The target is a BIG2 domain-containing protein from Corynebacterium.

Target sequence: MKRFGALLLTTLTLTLPTACTNESEVDFEAPVYVTVDSLDGAKVTITKHQPLVVPVGENLDADAWTEGSVDNETVAAFEPGPSFHAVGVGTTSAQLTNPDTGEVYTFTLVAK

Starting minibinder sequence: SNLSELIRELIKAIIGYILYTIDSILMKKKYGPHKLAEEFYEENIEKNRQKIIELLEKIKEELQ

Structure prediction before any mutation:
């Protein structure tokens, strides 16, 4: 019995989908948003290209949120806004002080 | 081919430009204004805009 009549269903359909791999080649990486209400005790992961943005709410003066810190400054840094950004790879404890109440939010920041 | 690679990079830059622009609008609506976030979006929008211009010049050179 001849096999070429099988028409070589031949189309190796298996090969085409992988040729169109659109991994995250698009140049877009959004900030990580964590509200003040969710920050205390959180574990937040960011990349070199991705800041942590902490919105303080529309009724609060964001410019007053100037007191933030990280325990290991080789890993991350604070900027008023308030926000944090990666400096290197690692994990650090981080703190943000509420200027209205004096409350200190402590969280873990992972920079990868 | 070099031209097909330039076109692929151009499409990616256009998509990045659009996504940063839309995300900037949506996040400002959701969370309100934030100075560093606005600077982040502006920087990345401008980076993609400049990349689009650069790639268009390279494609023009390839077509000569």
């Amino acid at each position: 019995m001849k096999r070429f009549g099988a028409l070589l269903l031949t189309t190796l359909t298996l090969t085409l989908p992988t040729a169109c791999t659109n991994e995250s080649e698009v140049d877009f990486e959004a900030p990580v948003y964590v509200t003040v209400d969710s920050l205390d005790g959180a574990k937040v992961t960011i990349t070199k290209h991705q800041p942590l943005v902490v919105p303080v709410g529309e009724n609060l003066d964001a410019d007053a949120w100037t007191e933030g810190s990280v325990d290991n400054e080789t890993v991350a840094a604070f900027e008023p806004g308030p926000s944090f950004h990666a400096v290197g790879v690692g994990t650090t404890s981080a703190q943000l002080t509420n200027p209205d109440t004096g409350e200190v939010y402590t969280f873990t920041l992972v920079a990868k | 081919s070099n031209l097909s690679e330039l076109i692929r990079e151009l499409i990616k830059a256009i998509i990045g430009y659009i996504l940063y622009t839309i995300d900037s609008i949506l996040m400002k609506k959701k969370y309100g204004p934030h100075k560093l976030a606005e600077e982040f979006y502006e920087e990345n929008i401008e980076k993609n805009r400049q990349k689009i211009i650069e790639l268009l010049e390279k494609i023009k050179e390839e077509l000569q």

No experiment stands behind these structures or outcomes; all are computed predictions.

The first mutant, K47I, replaces a lysine in the binder's second helix that forms a salt bridge with target Asp27. It ranks about level with the starting design, which remains the reference, meaning the best design so far. Ile47 makes no lasting target contact, so the bridge seems to contribute little.

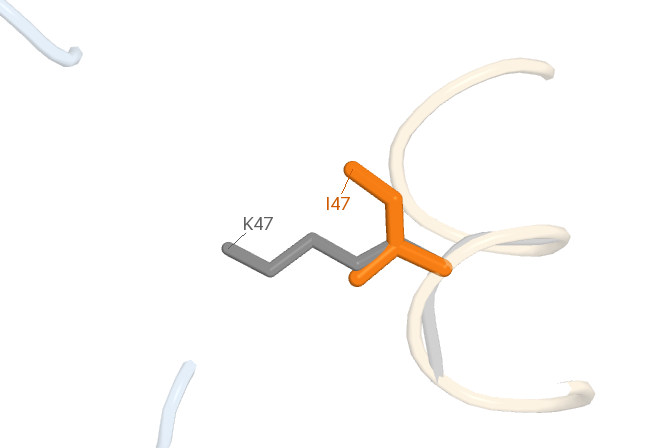
K47I, with no target residue near enough to draw; close-ups show old side chains in gray, new ones in orange and target residues in blue. These views use one predicted model apiece and draw its polar contacts as dashes; the text counts only contacts that most of the models share.

G16R, Y31V and Y41I come together. Binder Gly16 grazes target Val26 and Asp27, Tyr31 lies against target Tyr33, Thr35 and Pro55, and Tyr41 meets target Pro31. Predicted affinity decreases sharply, and the binder cannot be placed reliably. Losing aromatic surface is a plausible cause, but no mutation can be blamed individually.

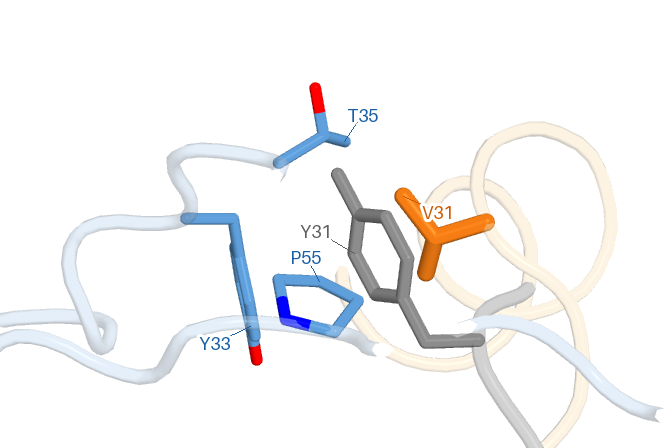
Y31V beside target Tyr33, Thr35 and Pro55.

Y20D alters a first-helix tyrosine that rests against target Phe28 and hydrogen-bonds to the backbone of target Glu29. The mutant ranks far worse. No dependable pose emerges; aspartate probably suffers both from lacking a ring and from bringing negative charge to an acidic loop.

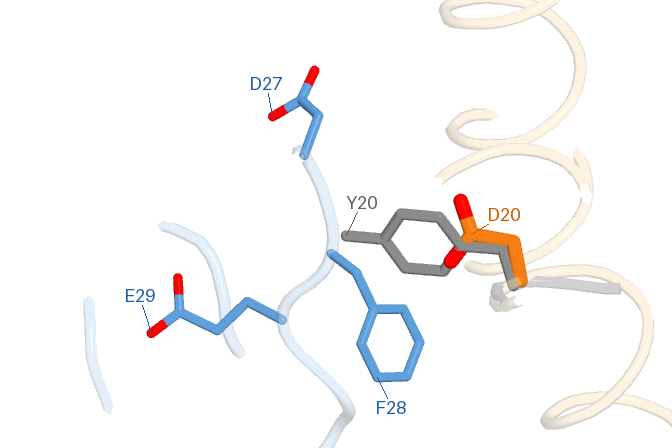
Y20D with target Asp27, Phe28 and Glu29.

Y20H puts a smaller ring in place of the same tyrosine, next to target Phe28 and Glu29. It is far inferior by the score. His20 keeps both interactions, but the pose shifts and binder Phe40 now reaches target Glu29. The contacts alone do not explain the loss, though a shorter side chain may keep its hydrogen bond only by displacing the binder.

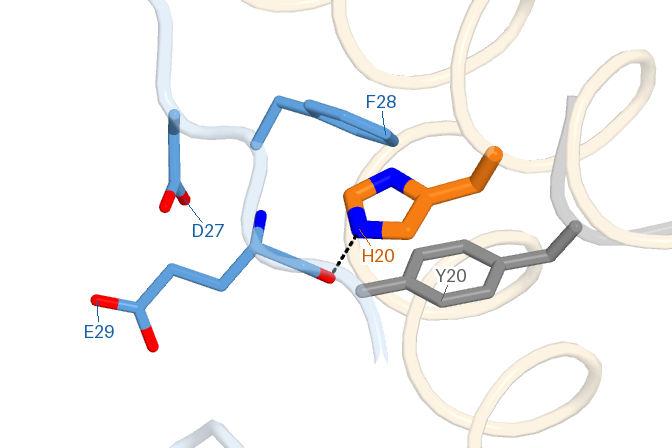
Y20H with target Asp27, Phe28 and Glu29.

Y20K offers target Phe28 and Glu29 a flexible, positive side chain instead of the tyrosine. Predicted affinity decreases steeply, and the binding geometry becomes uncertain. Charge complementary to the loop is apparently insufficient. Together, the substitutions suggest that this site needs tyrosine's combination of ring, reach and hydrogen-bond donor.

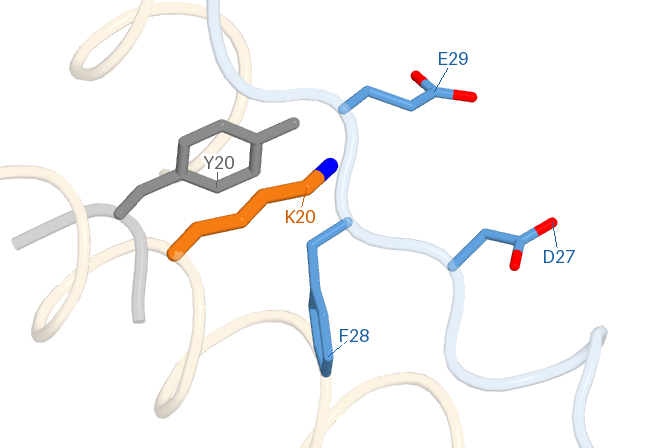
Y20K with target Asp27, Phe28 and Glu29.

H34Y changes the loop between the binder's helices, where His34 contacts target Val53 and Gly81 and hydrogen-bonds to the backbone of target Gly81 and Pro82. This mutant ranks higher and becomes the reference. Tyr34 lies against target Val53, Pro55, Ala62 and Gly81, with a hydrogen bond to the backbone of target Val56. The larger ring probably fills this mostly nonpolar patch better, outweighing the contacts that binder Leu36 and Ala37 lose with target Glu79 and Val53, respectively.

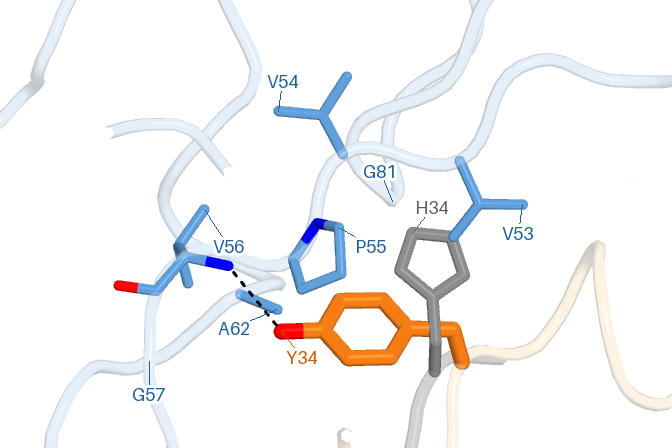
H34Y among target Val53, Pro55, Val56, Ala62 and Gly81.

G16K adds a side chain where the first helix only brushes target Val26. Predicted affinity is essentially unchanged, and the mutation is not kept. Lys16 leans on target Val26 and hydrogen-bonds to the backbone of target Asp27, while binder Lys47 loses its salt bridge. The effects may cancel, or each may simply be small.

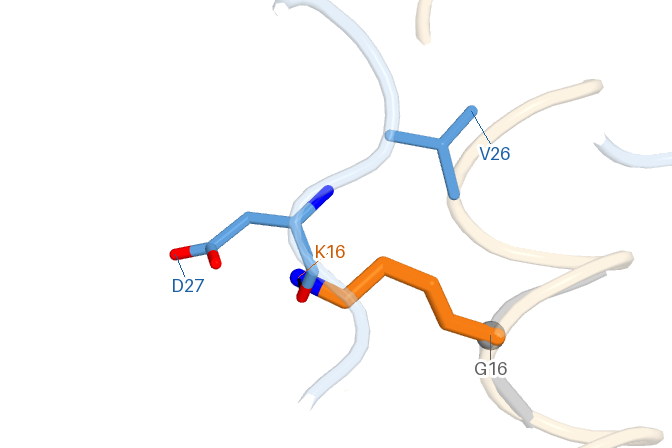
G16K next to target Val26 and Asp27.

The next mutant combines K12A, L19F and F40Q. Binder Lys12 contacts target Glu25 and Val26 and hydrogen-bonds to the backbone of target Ser24; Leu19 meets target Phe28; Phe40 covers target Ala30, Pro31 and Pro51. The combination ranks far lower and yields no trustworthy pose. Removing a ring from the prolines, crowding target Phe28 or losing the lysine's contacts could each contribute.

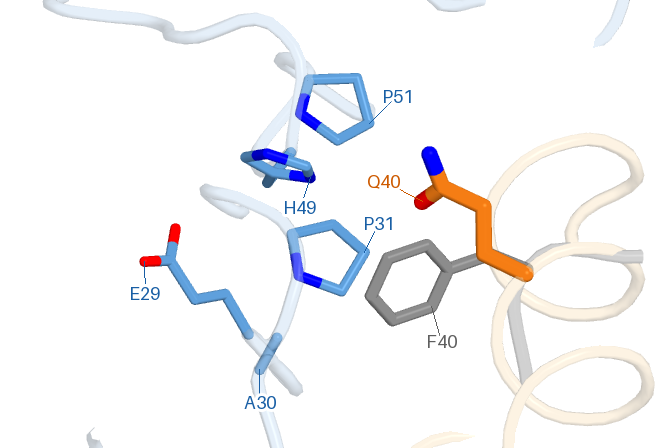
F40Q near target Ala30, Pro31 and Pro51.

E5R reverses a charge early in the first helix, at a position with no persistent target contact. The ranking hardly moves, and the reference stands. Arg5 also finds no partner, which probably explains why its charge matters so little.

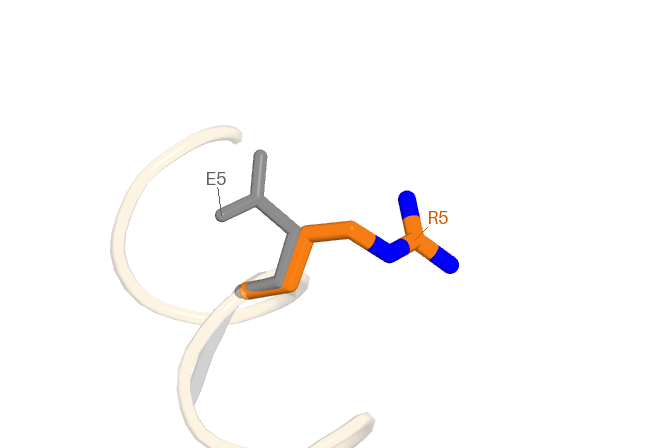
E5R, with no target residue close enough to show.

D23F, Y34M and Y41L alter binder Asp23, which adjoins target Phe28; Tyr34, in the patch around target Val53; and Tyr41, on target Pro31. A large decrease in predicted affinity follows. Yet Phe23 spreads across target Phe28, Ala30, Pro31 and Tyr33, and Leu41 retains target Pro31. Met34 touches target Val53, Val54 and Pro55 but lacks the tyrosine's backbone hydrogen bond. That loss is a possible cause, although it is not isolated here. Added contacts do not guarantee a better design.

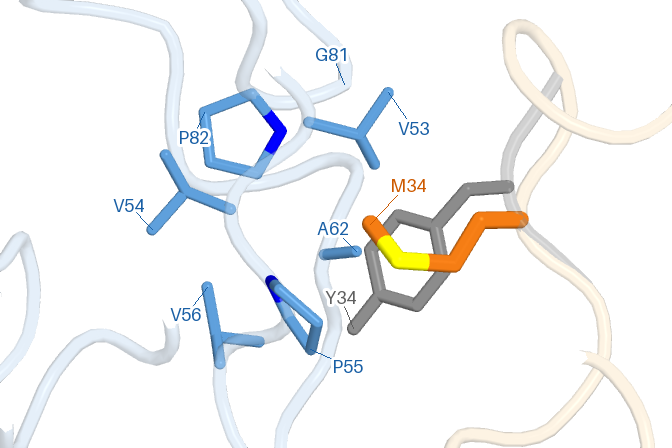
Y34M with target Val53, Val54, Pro55 and Val56.

K29E reverses the charge of a first-helix lysine that skims target Glu58. The mutant is equivalent by the score and is set aside. Glu29 holds no steady contact, consistent with a peripheral position.

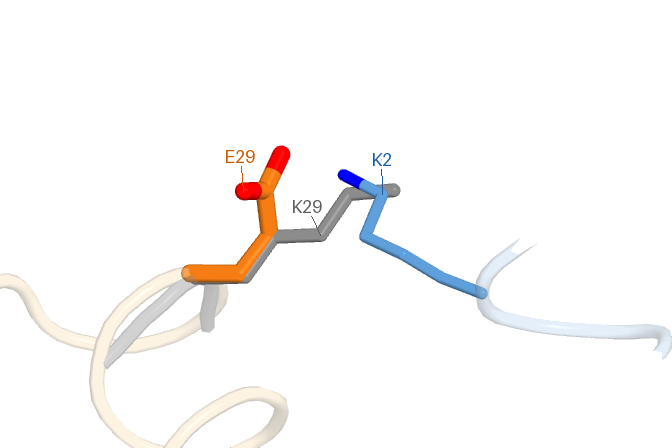
K29E and target Lys2.

D23P places proline in the first helix, where aspartate rests on target Phe28. It ranks much worse. Pro23 scarcely reaches that ring and binder Lys47 loses its salt bridge, although Leu36 gains contact with target Glu79 and Phe40 with target Glu29. Proline lacks the amide hydrogen needed for helical hydrogen bonding, so it probably distorts the segment carrying binder Leu19 and Tyr20.

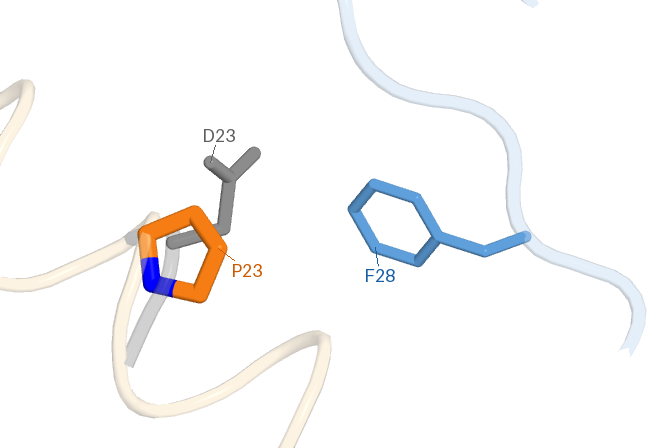
D23P beside target Phe28.

E5D, L36G and A37Y are tested as a group. Binder Glu5 has no regular partner, Leu36 contacts target Pro51 and Ser83, and Ala37 lightly touches target Tyr33 and Val53. Predicted affinity decreases greatly, with no reliable placement of the binder. Glycine may loosen the second helix, or tyrosine may be too bulky for the alanine's space; the effects cannot be separated.

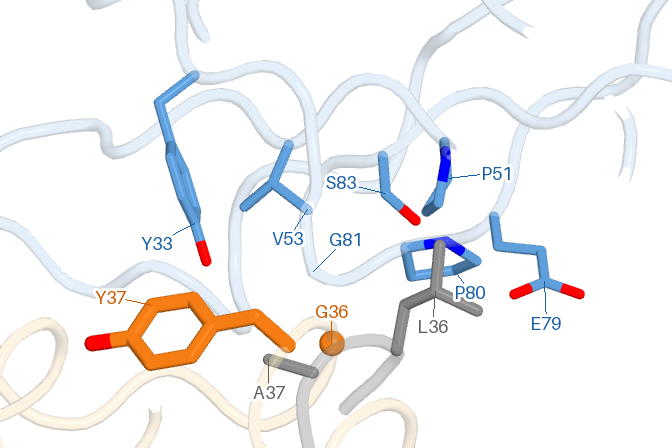
L36G and A37Y near target Tyr33, Pro51, Val53 and Ser83.

K28R, F40Y and L56I are conservative mutations. Of the old residues, only Phe40 steadily engages the target, at Ala30, Pro31 and Pro51. The mutant is superior by the score, and all three mutations enter the reference. Tyr40 retains the prolines, contacts target Glu29 and hydrogen-bonds to its backbone, while Arg28 and Ile56 stay out of the interface. The added hydroxyl is a plausible explanation, but the other mutations could act through the binder's fold, so credit belongs to the set.

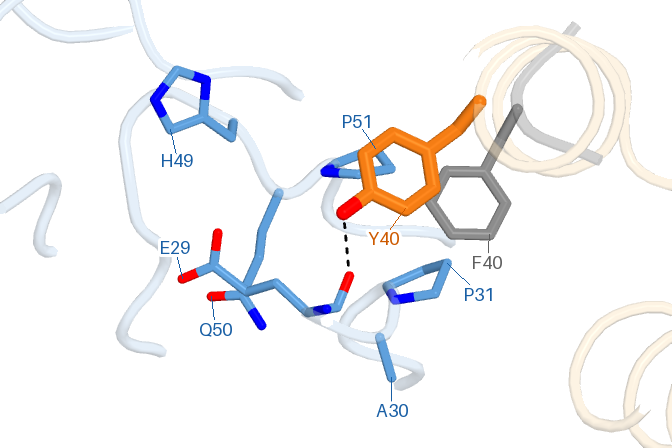
F40Y with target Glu29, Ala30, Pro31 and Pro51.

Y34N, L36S and Y40W replace the binder tyrosines bonded to the backbone of target Val56 and Glu29, along with the leucine against target Pro51 and Ser83. This mutant ranks far lower. The pose shifts and both of those hydrogen bonds disappear. Asn34 touches target Val53 and bonds to the backbone of target Gly81, Ser36 bonds to target Ser83, and Trp40 meets target Pro31, His49 and Pro51. These new interactions apparently cannot replace the old fit, though each mutation's share is unknown.

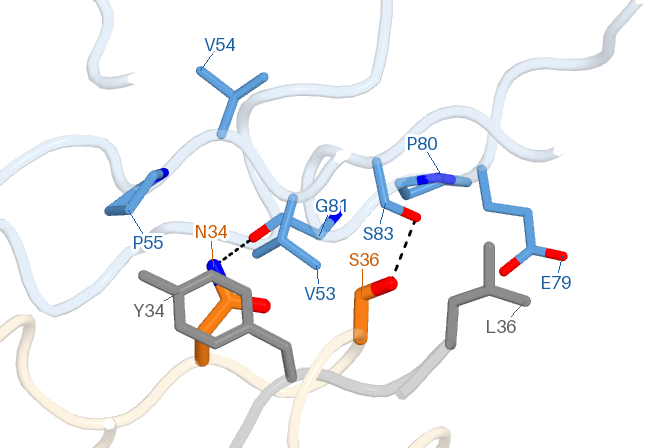
Y34N and L36S near target Val53, Pro55, Gly81 and Ser83.

L36A shortens that leucine alone, where the second helix faces target Pro51 and Ser83. Predicted affinity increases, making this mutant the reference. Ala36 only grazes target Pro51, Val53 and Ser83, but neighbouring binder Ala37 regains contact with target Val53. A small, helix-favoring residue may let the helix settle closer. Glycine and serine are also small, but favor helices less and were tested only alongside other mutations.

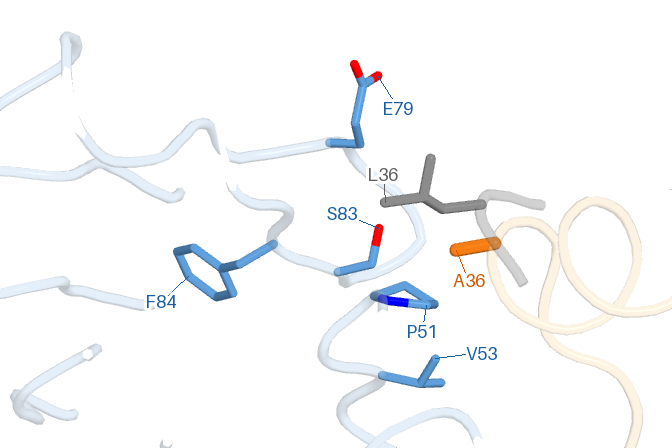
L36A facing target Pro51, Val53 and Ser83.

D23N, L26I and K29E all fall in the first helix, where Asp23 touches target Phe28 and Leu26 and Lys29 lack stable partners. The rank is about the same, so none is carried forward. Asn23 preserves the contact, Ile26 makes none, and Glu29 forms a salt bridge with target Lys2. The charge at binder position 23 seems dispensable, and the new bridge brings no evident gain.

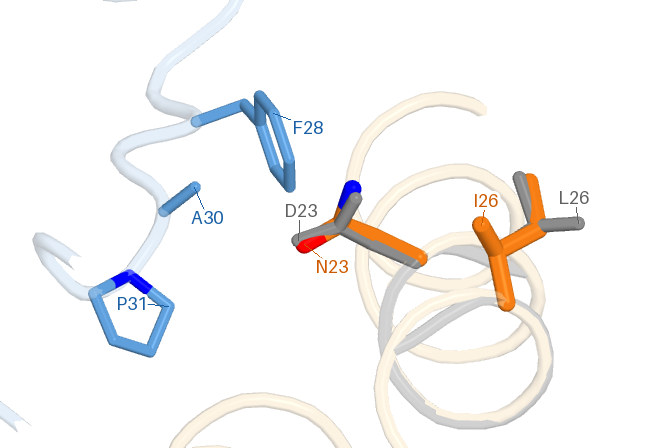
D23N and L26I with target Phe28, Ala30 and Pro31.

Y34N by itself replaces the ring that spans target Val53, Pro55, Ala62 and Gly81 and bonds to target Val56. The result is greatly inferior by the score. Asn34 retains only target Val53. Binder Tyr40 and Tyr41 gain hydrogen bonds to the target's His49 backbone and Tyr33, respectively, while binder Lys12 and Tyr40 lose their packing against target Glu25 and Glu29. This mutation alone thus suffices for a large loss, probably because asparagine is too short and polar to fill the patch.

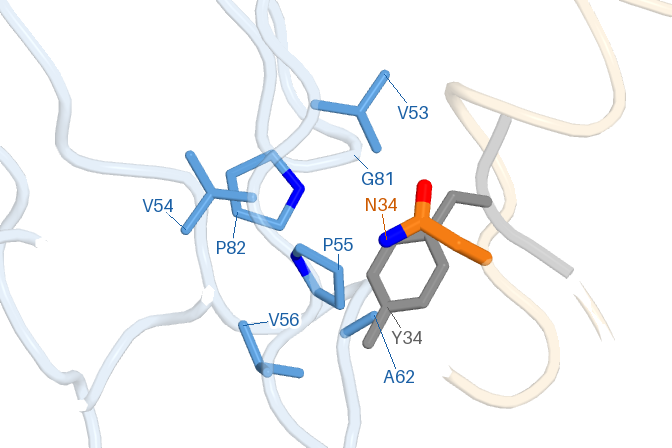
Y34N among target Val53, Pro55, Val56, Ala62 and Gly81.

S4E, R8Q and K47I change binder Arg8, which brushes target Glu25, and Ser4 and Lys47, which have no consistent partner in the reference. Predicted affinity stays about level, and the mutations are not adopted. None of the new residues engages the target steadily, which probably accounts for the indifference.

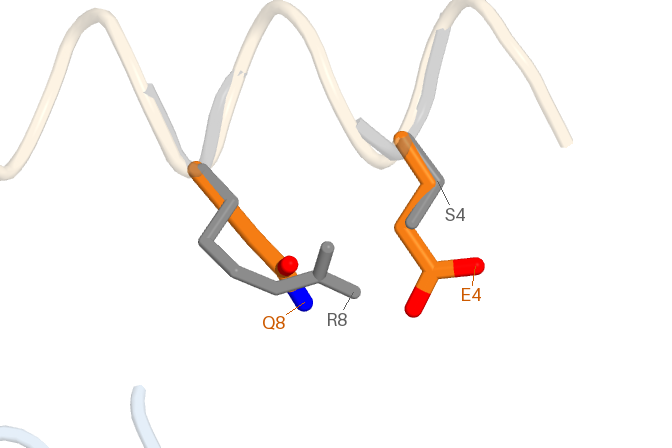
R8Q and S4E, with no target residue within drawing range.

The best design overall carries K28R, H34Y, L36A, F40Y and L56I. It ranks far better than the start, and its interface is predicted with confidence.

Final sequence: SNLSELIRELIKAIIGYILYTIDSILMRKKYGPYKAAEEYYEENIEKNRQKIIELIEKIKEELQ

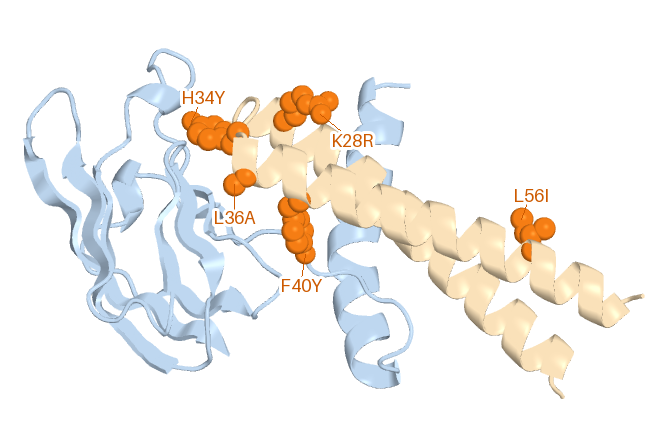
The final complex, with the target pale blue, the binder pale orange and side chains that differ from the start as orange spheres.

Against this target, the predictions favor tyrosines that cover nonpolar surface while hydrogen-bonding to exposed backbone. Binder Tyr20 does so at target Phe28 and Glu29, and Tyr34 at target Val53, Pro55 and Val56; single mutations support both. Tyr40 follows the same pattern at target Pro31, Pro51 and Glu29, although its evidence comes only from combined mutations.

Around them, the modelled interface uses hydrophobic and aromatic side chains: binder Ile15 on target Val26, Leu19 on target Leu12, Leu16 and Phe28, Ile22 on target Leu9, Met27 and Tyr31 around target Tyr33, and Tyr41 on target Pro31. Alanine is preferred to leucine at binder position 36, and a small residue probably suits position 37 beside target Val53.

The predictions disfavor shorter or nonaromatic replacements for binder Tyr20 and Tyr34, and proline at position 23 within the first helix. Adjusting peripheral charges and salt bridges offers little expected gain in affinity.